# Tuning a minibinder against an Abi-like protein

The target is an Abi-like protein from Plantibacter flavus.

Target sequence: MSTHAAGGGKRSLSISEQVGLLEARGLVDEAGHLPRARMTHGYFRLSGYWRYFQIDPSAGRNAFLHGTEFLEVLDIYRLDAELRNLLLEGISEVEVALRASLIANLCTPGGLGTEYLQETTYSDRVDASGRSHRAKLLSDIRDVCAHHSRIWNRPVQQDQPRLFSGAFPPGVGPRDFVGAPWGVISVLGHMVMQVRNDTTFADAVHRLVTSNSLYWQGVSDPSDA

Starting binder sequence: DDDDDDEFDEFEEKINDFYERFEEIYDKIEDPKIKFLLEMLAILYPLLGMLFKSSGNPEEFEEKIDRFEDLLDLFEEIVKRRG

The predicted pose of the binder on its target:
């Protein structure tokens, strides 16, 4: 067992030393979850979430906002992981459907192997030159995936996908989520709805992200730390 | 932070390669149904990349990435056969 120099700066802090430092900065851990969570999750992974509860971490002001409870941070971290897993499931389902439709078309040109994947629900606009707005989505989506692993509080580029207005509740349109992950996530939800011919996936995603109001804020209207 | 940036840089190259291949075939596809399917793939590929980065384990995603690149190969084959 190697010894660690407390506060010396020459060696990495132990987990118990890291816990003590966070608590000295004002992170409350009444239920005692921080040490085990730190053992099972990397410092950098967790710090990407708790930094939104610190005064100004980019300027070195690492004190936590008054009353910040670690369980609140941990809840956000876990919701983000659950969302990633759910989205991966949806992506896989759509991929299988795309492959089946493409193979059917190769065997019978002009074939309609999977008519449930209908373009009329994704975009009905063209630009002044007649090119579909769907072609513009490709550069927008490329930019969404350019940075960071975190979905929560991840701003997306200004020209995110605006595939359809009918995928949102009445009176809410794709423009309401410009710059937010929810816009792209909603597009996937609609794709899976077409593949499954039901709303079970989209409903599960929505229930997950709205189960915690702070999490919903970061998915629908991200902020900088 | 540096470790996360390195993993993302490798996937960023894959996204750029996908986009270049996409751009070479997109306007060559005349069948509007096939063109629409390609547009759907172009939405899913970068979304998979975002989720891949978040896992921190690229081996878990290699099969899924390979399946998506196989799909792009199929679109390129259609262009070869039909335009």
């Amino acid at each position: 067992m190697s010894t660690h120099a407390a506060g010396g700066g020459k060696r990495s802090l132990s987990i118990s030393e890291q816990v003590g430092l966070l608590e000295a900065r004002g992170l409350v851990d009444e239920a005692g979850h921080l040490p085990r969570a730190r053992m099972t999750h990397g410092y950098f992974r967790l710090s990407g979430y708790w930094r939104y509860f610190q005064i100004d971490p980019s300027a070195g002001r690492n004190a936590f906002l008054h009353g910040t409870e670690f369980l609140e941070v941990l809840d956000i971290y876990r919701l983000d992981a659950e969302l990633r897993n759910l989205l991966l499931e949806g992506i896989s389902e759509v991929e299988v459907a795309l492959r089946a439709s493409l193979i059917a078309n190769l065997c019978t040109p002009g074939g309609l192997g999977t008519e449930y994947l209908q373009e009329t629900t994704y975009s009905d606009r063209v630009d002044a030159s007649g090119r579909s707005h769907r072609a513009k989505l490709l550069s927008d989506i490329r930019d969404v995936c350019a940075h960071h692993s975190r979905i929560w509080n991840r701003p997306v580029q200004q020209d995110q996908p605006r595939l359809f207005s009918g995928a949102f509740p009445p009176g809410v349109g794709p423009r309401d989520f410009v710059g937010a992950p929810w816009g792209v996530i909603s597009v996937l939800g609609h794709m899976v709805m077409q593949v499954r011919n039901d709303t079970t996936f989209a409903d599960a995603v929505h229930r997950l992200v709205t189960s915690n109001s702070l999490y919903w804020q970061g998915v629908s209207d991200p902020s900088d730390a | 932070d540096d470790d996360d940036d390195d993993e993302f840089d490798e996937f960023e190259e894959k996204i750029n390669d996908f986009y270049e291949r996409f751009e070479e075939i997109y306007d060559k596809i005349e069948d509007p149904k096939i063109k629409f399917l390609l547009e759907m793939l172009a939405i899913l590929y970068p979304l998979l990349g975002m989720l891949f980065k978040s896992s921190g384990n690229p081996e878990e995603f290699e099969e899924k990435i390979d399946r998506f690149e196989d799909l792009l190969d199929l679109f390129e084959e259609i262009v070869k056969r039909r335009g």

Every structure and every effect on binding described here is a computer prediction, with nothing measured in the lab.

1. Changing K to E at position 53, in the binder's second helix, is predicted to be helpful. The lysine only grazes target S149, while the glutamate lies lightly against target R45, H147, H148 and S149. A negative charge probably suits the neighborhood of an arginine and histidines better than a positive one. This variant becomes the running best, and E53 is carried forward.

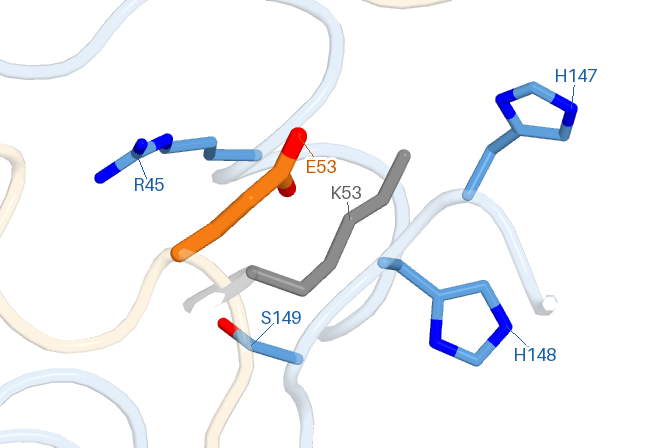
K to E at binder position 53, with the old side chain in gray, the new one in orange, and target R45, H147, H148 and S149 in blue. Each close-up shows one of several predicted models, with close polar atoms joined by dashes; the text follows the consensus of the predictions, so the two can differ.

2. Swapping I to L at position 43, also in helix 2, is predicted to be harmless, though no improvement. Leucine keeps the contacts with target L137, V187 and M191 but gives up target P161. This hydrophobic patch seems to accept either shape. The running best keeps I43.

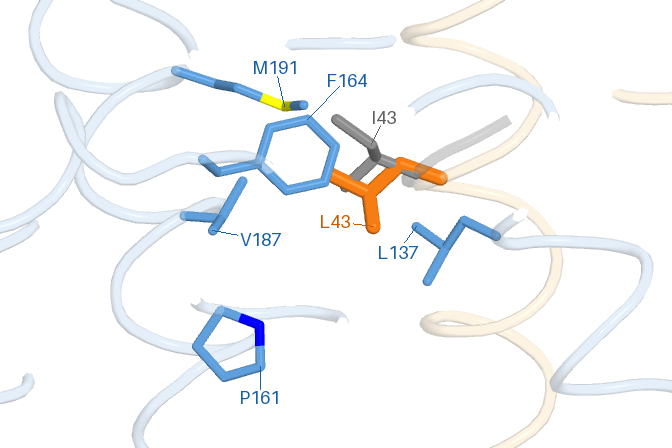
I to L at binder position 43, among target L137, P161, F164, V187 and M191.

3. With F to Q at position 75, in helix 3, the variant underperforms badly in silico. The phenylalanine rests on target L102, and with glutamine the binder can no longer be placed reliably on the target. There are no new contacts to interpret, but a polar amide is plausibly a poor substitute for a ring lying against leucine.

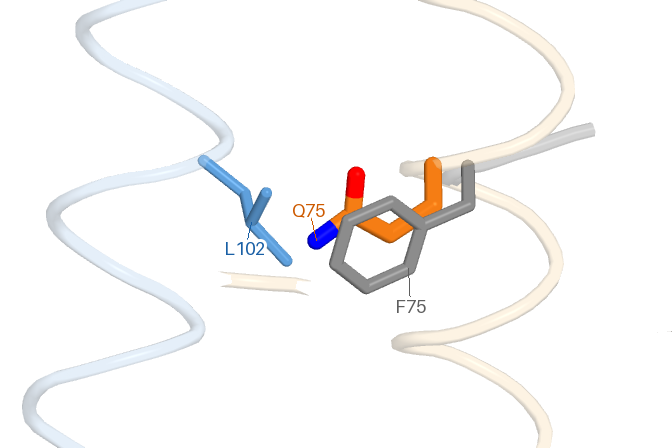
F to Q at binder position 75, beside target L102.

4. The change of L to Y at position 41, in helix 2, is predicted to be harmful. Both residues merely brush target L98, so the local contact does not explain the result. Farther away, binder Y19 loses target S139, and binder F22 trades target A135 and L138 for R134. The larger ring may disturb how the binder's helices sit together.

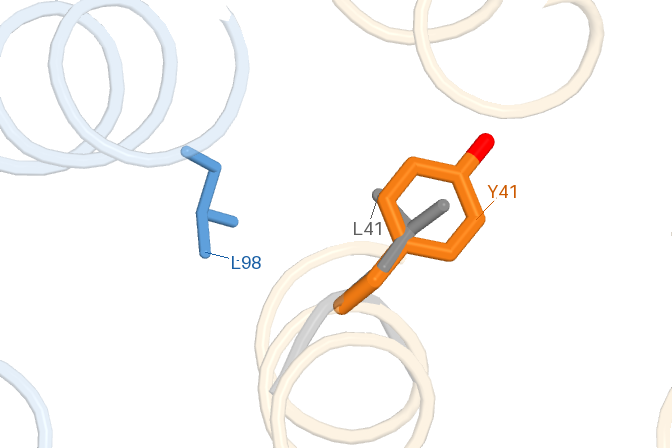
L to Y at binder position 41, near target L98.

5. A variant combining L to Q at position 51 with L to M at position 74 underperforms by a wide margin in silico. In helix 2, binder L51 nestles among target R84, L87, L88 and I151. Glutamine adds a hydrogen bond to the backbone of target R84 but loses target L87 and I151. In helix 3, the methionine keeps target L102 and loses L106, and the whole binder shifts. A polar group in a largely greasy site is a reasonable suspect, although neither change is tested alone.

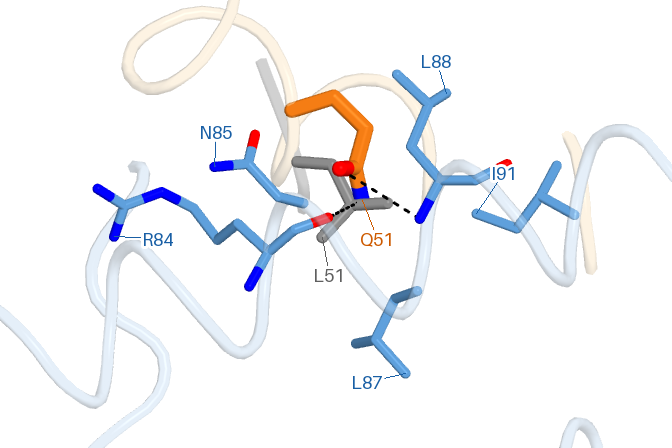
L to Q at binder position 51, with the old binder laid onto the new pose beside target R84, N85, L87, L88 and I91.

6. Together, Y to Q at position 26 and M to F at position 40 are predicted to be very harmful. The helix 1 tyrosine leans on target R131 and A135, whereas glutamine only skims target R131 and R134. In helix 2, the methionine touches target L98 and M191, and the ring replacing it keeps M191 but exchanges L98 for target V94 and Y122. Binder F8, F18 and Y19 also lose contacts. Either the missing tyrosine or the rigid new ring could be loosening helix 1's hold on the target.

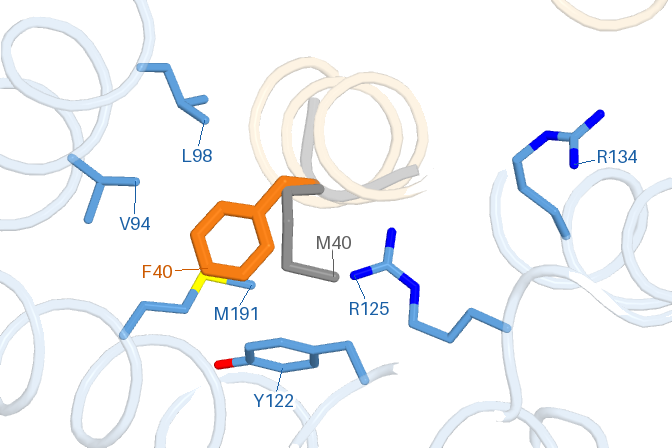
M to F at binder position 40, with target V94, L98, Y122 and M191 among the residues shown.

7. On its own, M to A at position 40 underperforms in silico. Alanine hardly reaches target L98 and M191, which the methionine contacts, and the salt bridge from binder E23 to target R131 disappears as well. This hydrophobic site appears to need a longer side chain to fill it.

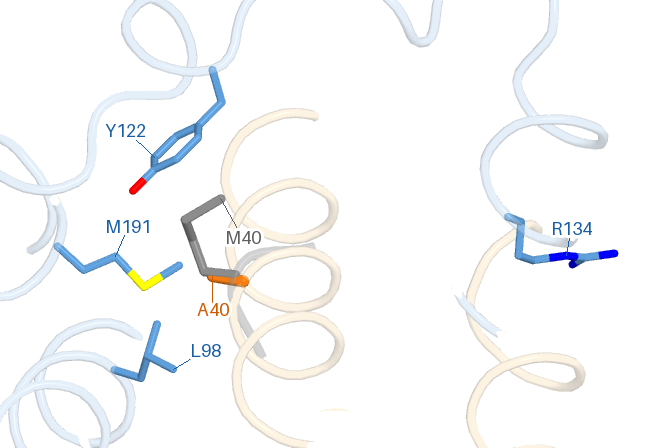
M to A at binder position 40, facing target L98, Y122, R134 and M191.

8. Pairing L to F at position 44 with L to Y at position 71 is predicted to be severely harmful. In the running best, L44 in helix 2 meets target V94 and M191, and L71 in helix 3 lies along target E95, L98 and R99. The variant yields no trustworthy bound arrangement. Aromatic rings may be too bulky against this target helix, but the blame cannot be divided between them.

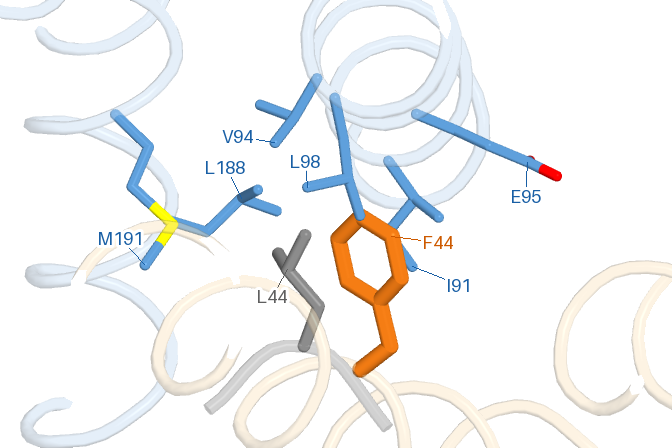
L to F at binder position 44, surrounded by target I91, V94, E95, L98, L188 and M191.

9. The variant with G to L at position 49 and F to M at position 75 greatly underperforms in silico. Position 49, in helix 2, has no lasting target contact before or after, and the methionine still touches target L102 as the phenylalanine does. The losses appear in helix 1, where binder F18, Y19 and F22 let go of target L138, S139 and A135, respectively. Leucine might crowd the binder's own fold, or methionine might replace the ring poorly.

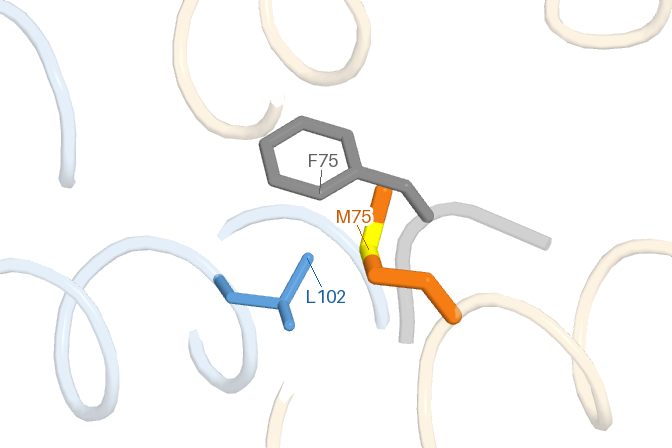
F to M at binder position 75, next to target L102.

10. With K to N at position 33 and D to E at position 70, the variant outperforms the running best in silico. Near the start of helix 2, the lysine touches target L112 and hydrogen bonds to the backbone of target L117, while asparagine settles against target T114 instead. In helix 3, the aspartate scarcely reaches target R99, but glutamate, one carbon longer, forms a salt bridge with it. Elsewhere, binder L51 gains target I91, and binder E53 gains hydrogen bonds to the backbone of target A146 and H147, although helix 1 sheds some contacts. The salt bridge is an appealing explanation, but the credit belongs to the pair. Both changes join E53 in the new running best.

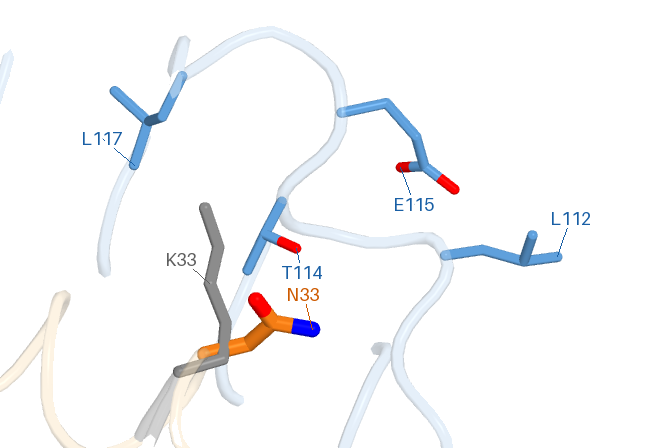
K to N at binder position 33, near target L112, T114, E115 and L117.

11. Shortening L to V at position 51 is predicted to be harmless, leaving the design about level. Valine holds on to target R84 and L87 but no longer reaches target L88 and I91. The site seems to tolerate a smaller side chain that remains hydrophobic. L51 stays in the running best.

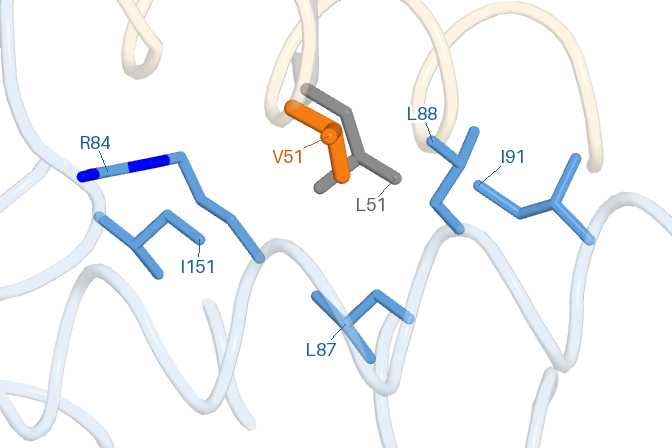
L to V at binder position 51, among target R84, L87, L88, I91 and I151.

12. A variant with L to I at position 74 underperforms in silico. Both side chains contact target L102, so that contact offers no explanation. Elsewhere, binder I15 loses target I141, binder M40 loses target L98, and binder E53 loses its hydrogen bond to target A146. Branching closer to the backbone may alter how the binder seats itself.

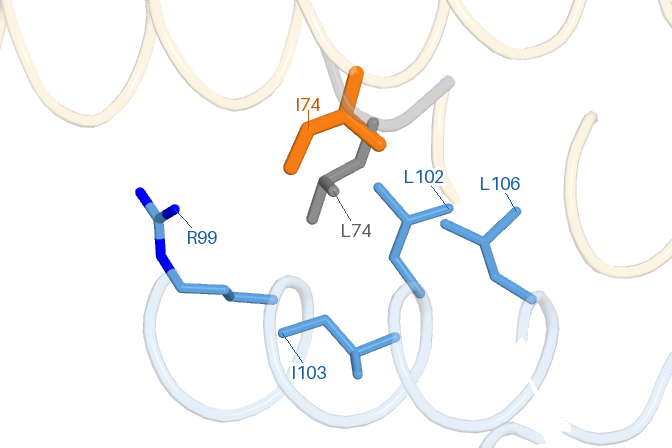
L to I at binder position 74, alongside target R99, L102, I103 and L106.

13. Changing M to E at position 50, in helix 2, is predicted to be strongly harmful. The methionine lies against target R154, and glutamate keeps that contact and adds a salt bridge. Yet the binder shifts, and its F11, I15 and M40 lose target C145, I141 and L98, respectively. One possibility is that stripping water from the new charge costs more than the pairing returns. A new salt bridge does not guarantee a better design.

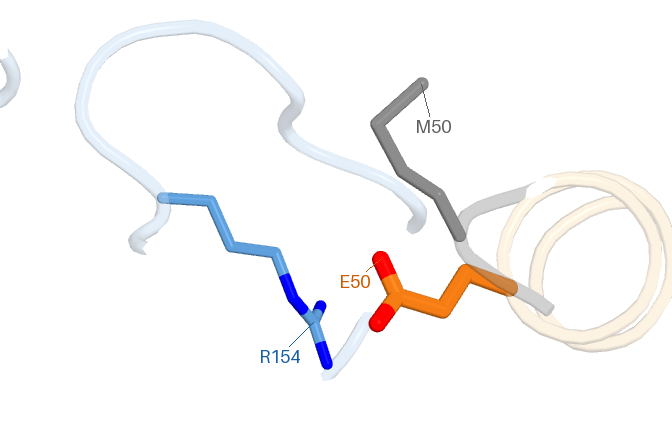
M to E at binder position 50, with the old binder laid onto the new pose next to target R154.

14. Combining Y to D at position 26 with L to W at position 71 gives a variant that underperforms drastically in silico. By now binder Y26 has only a glancing contact with target R134, while binder L71 still sits against target E95, L98 and R99. No dependable complex emerges after the changes. As in variant 8, a large ring at position 71 may not fit, but again a second change clouds the inference.

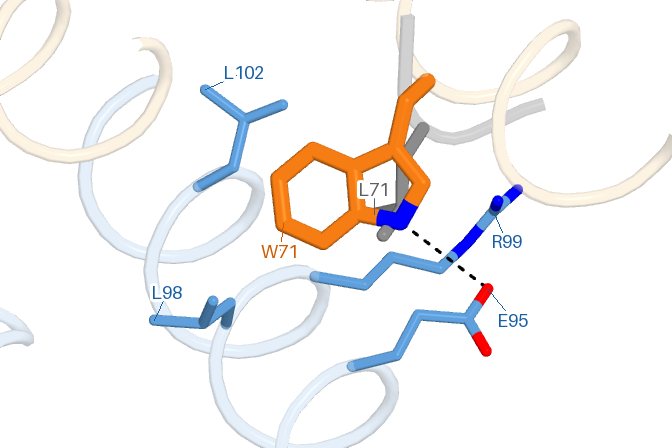
L to W at binder position 71, facing target E95, L98, R99 and L102.

15. Making the change of L to F at both position 41 and position 74 is predicted to be highly harmful. Where binder L41 just grazes target L98, the ring presses against target E95, L98, R99 and L102. Position 74 moves from target L102 to L106. Meanwhile, binder F36, I43 and L51 lose target Y122, M191 and I91, respectively. The added bulk may win local contacts at the expense of the fit along helix 2.

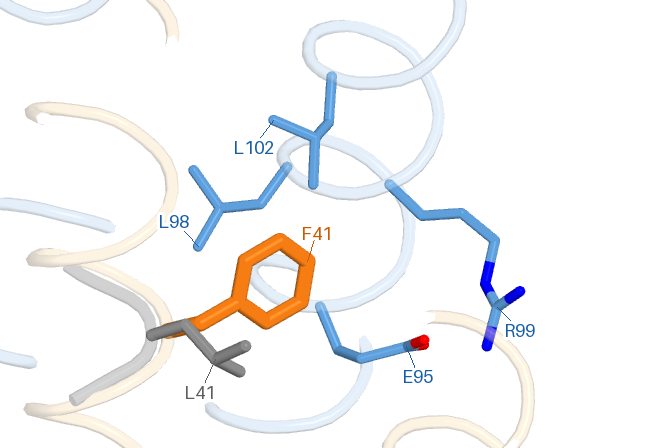
L to F at binder position 41, beside target E95, L98, R99 and L102.

16. In helix 1, F to E at position 8 underperforms in silico. The phenylalanine has no persistent target contact in the running best, and glutamate only brushes target H147. Binder E53, however, loses its hydrogen bonds to the backbone of target A146 and H147. A second acid near this loop may unsettle the first.

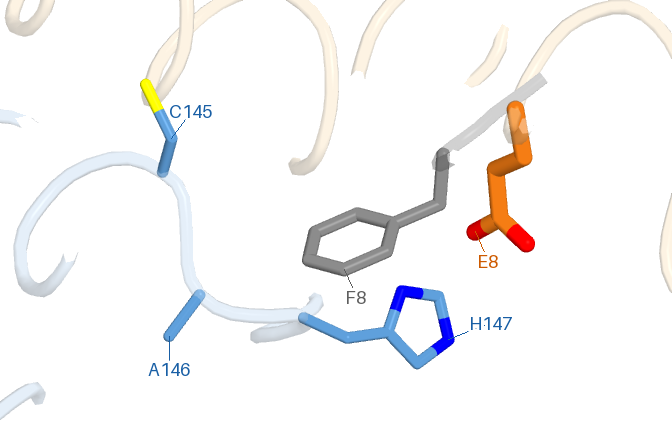
F to E at binder position 8, near target C145, A146 and H147.

17. The change of F to I at position 75 is predicted to be harmful. Isoleucine preserves the contact with target L102, but binder R81 loses target L106 and binder I15 loses target I141. A new hydrogen bond from binder D31 to target N105 apparently does not compensate. The setback is smaller than with glutamine, which suggests that hydrophobicity matters here and that the ring's size or shape adds something more.

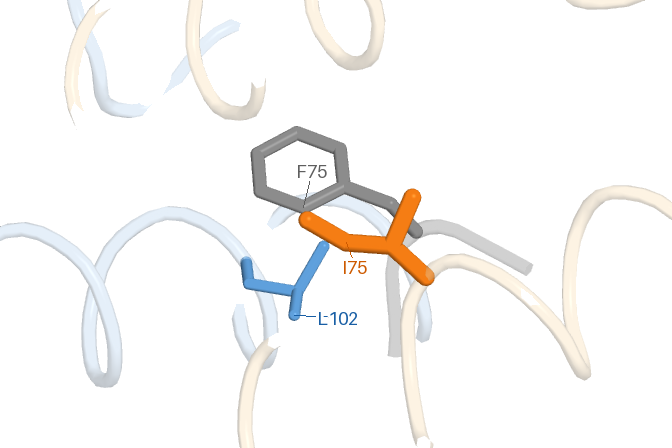
F to I at binder position 75, against target L102.

18. With E to S at position 39, in helix 2, the variant underperforms in silico. Glutamate hydrogen bonds to target Y122, whereas serine makes only faint contact with target L163. Binder E53 gains a salt bridge to target R45, but binder F11, F22 and L51 all give up contacts. Serine is probably too short to reach the tyrosine.

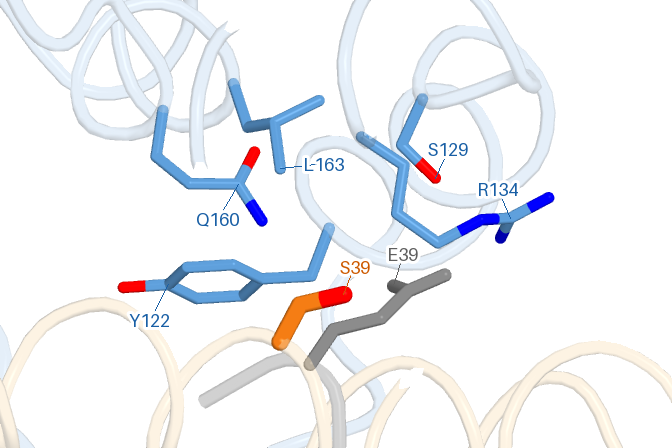
E to S at binder position 39, with target Y122, S129, R134, Q160 and L163.

The overall best is variant 10, which outperforms the starting design in silico and has a confidently predicted interface. It carries K to N at position 33, K to E at position 53 and D to E at position 70.

Final binder sequence: DDDDDDEFDEFEEKINDFYERFEEIYDKIEDPNIKFLLEMLAILYPLLGMLFESSGNPEEFEEKIDRFEELLDLFEEIVKRRG

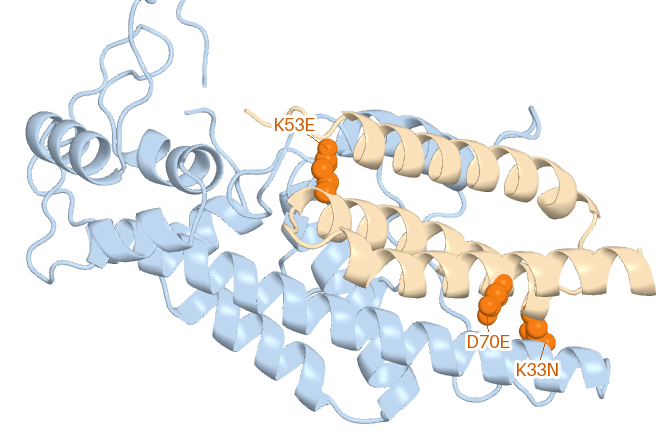
The whole final complex, with the target in pale blue, the binder in pale orange and the side chains that differ from the start as orange spheres.

For this target, the predictions favor a closely fitted hydrophobic face on binder helices 2 and 3. In helix 2, binder F36, L37, M40, I43, L44, L47 and L51 cover a surface that includes target L87, I91, V94, L98, L117 and M191. In helix 3, binder L71, L74, F75 and I78 follow the target helix from E95 to L106. Helix 1 adds binder F11, I15, Y19 and F22 against target L138, I141 and C145. Among the side chains tried, the favored ones are a long methionine at 40, leucine at 41 and 74, and phenylalanine at 75. There is some freedom at 43, which takes isoleucine or leucine, and at 51, which takes leucine or valine.

Around that face, the predictions favor polar side chains that reach specific partners: glutamate at 53 for target R154 and the backbone of target A146 and H147, and glutamate at 39 for target Y122. Asparagine at 33 by target T114 and glutamate at 70 by target R99 are favored as a pair.

The predictions argue against shrinking positions 39 or 40, making 75 polar, and putting glutamate at 8 or 50, even when a salt bridge is on offer. They also discourage extra bulk. Every variant with a new aromatic ring at 40, 41, 44, 71 or 74 underperforms in silico, although only tyrosine at 41 is tested alone.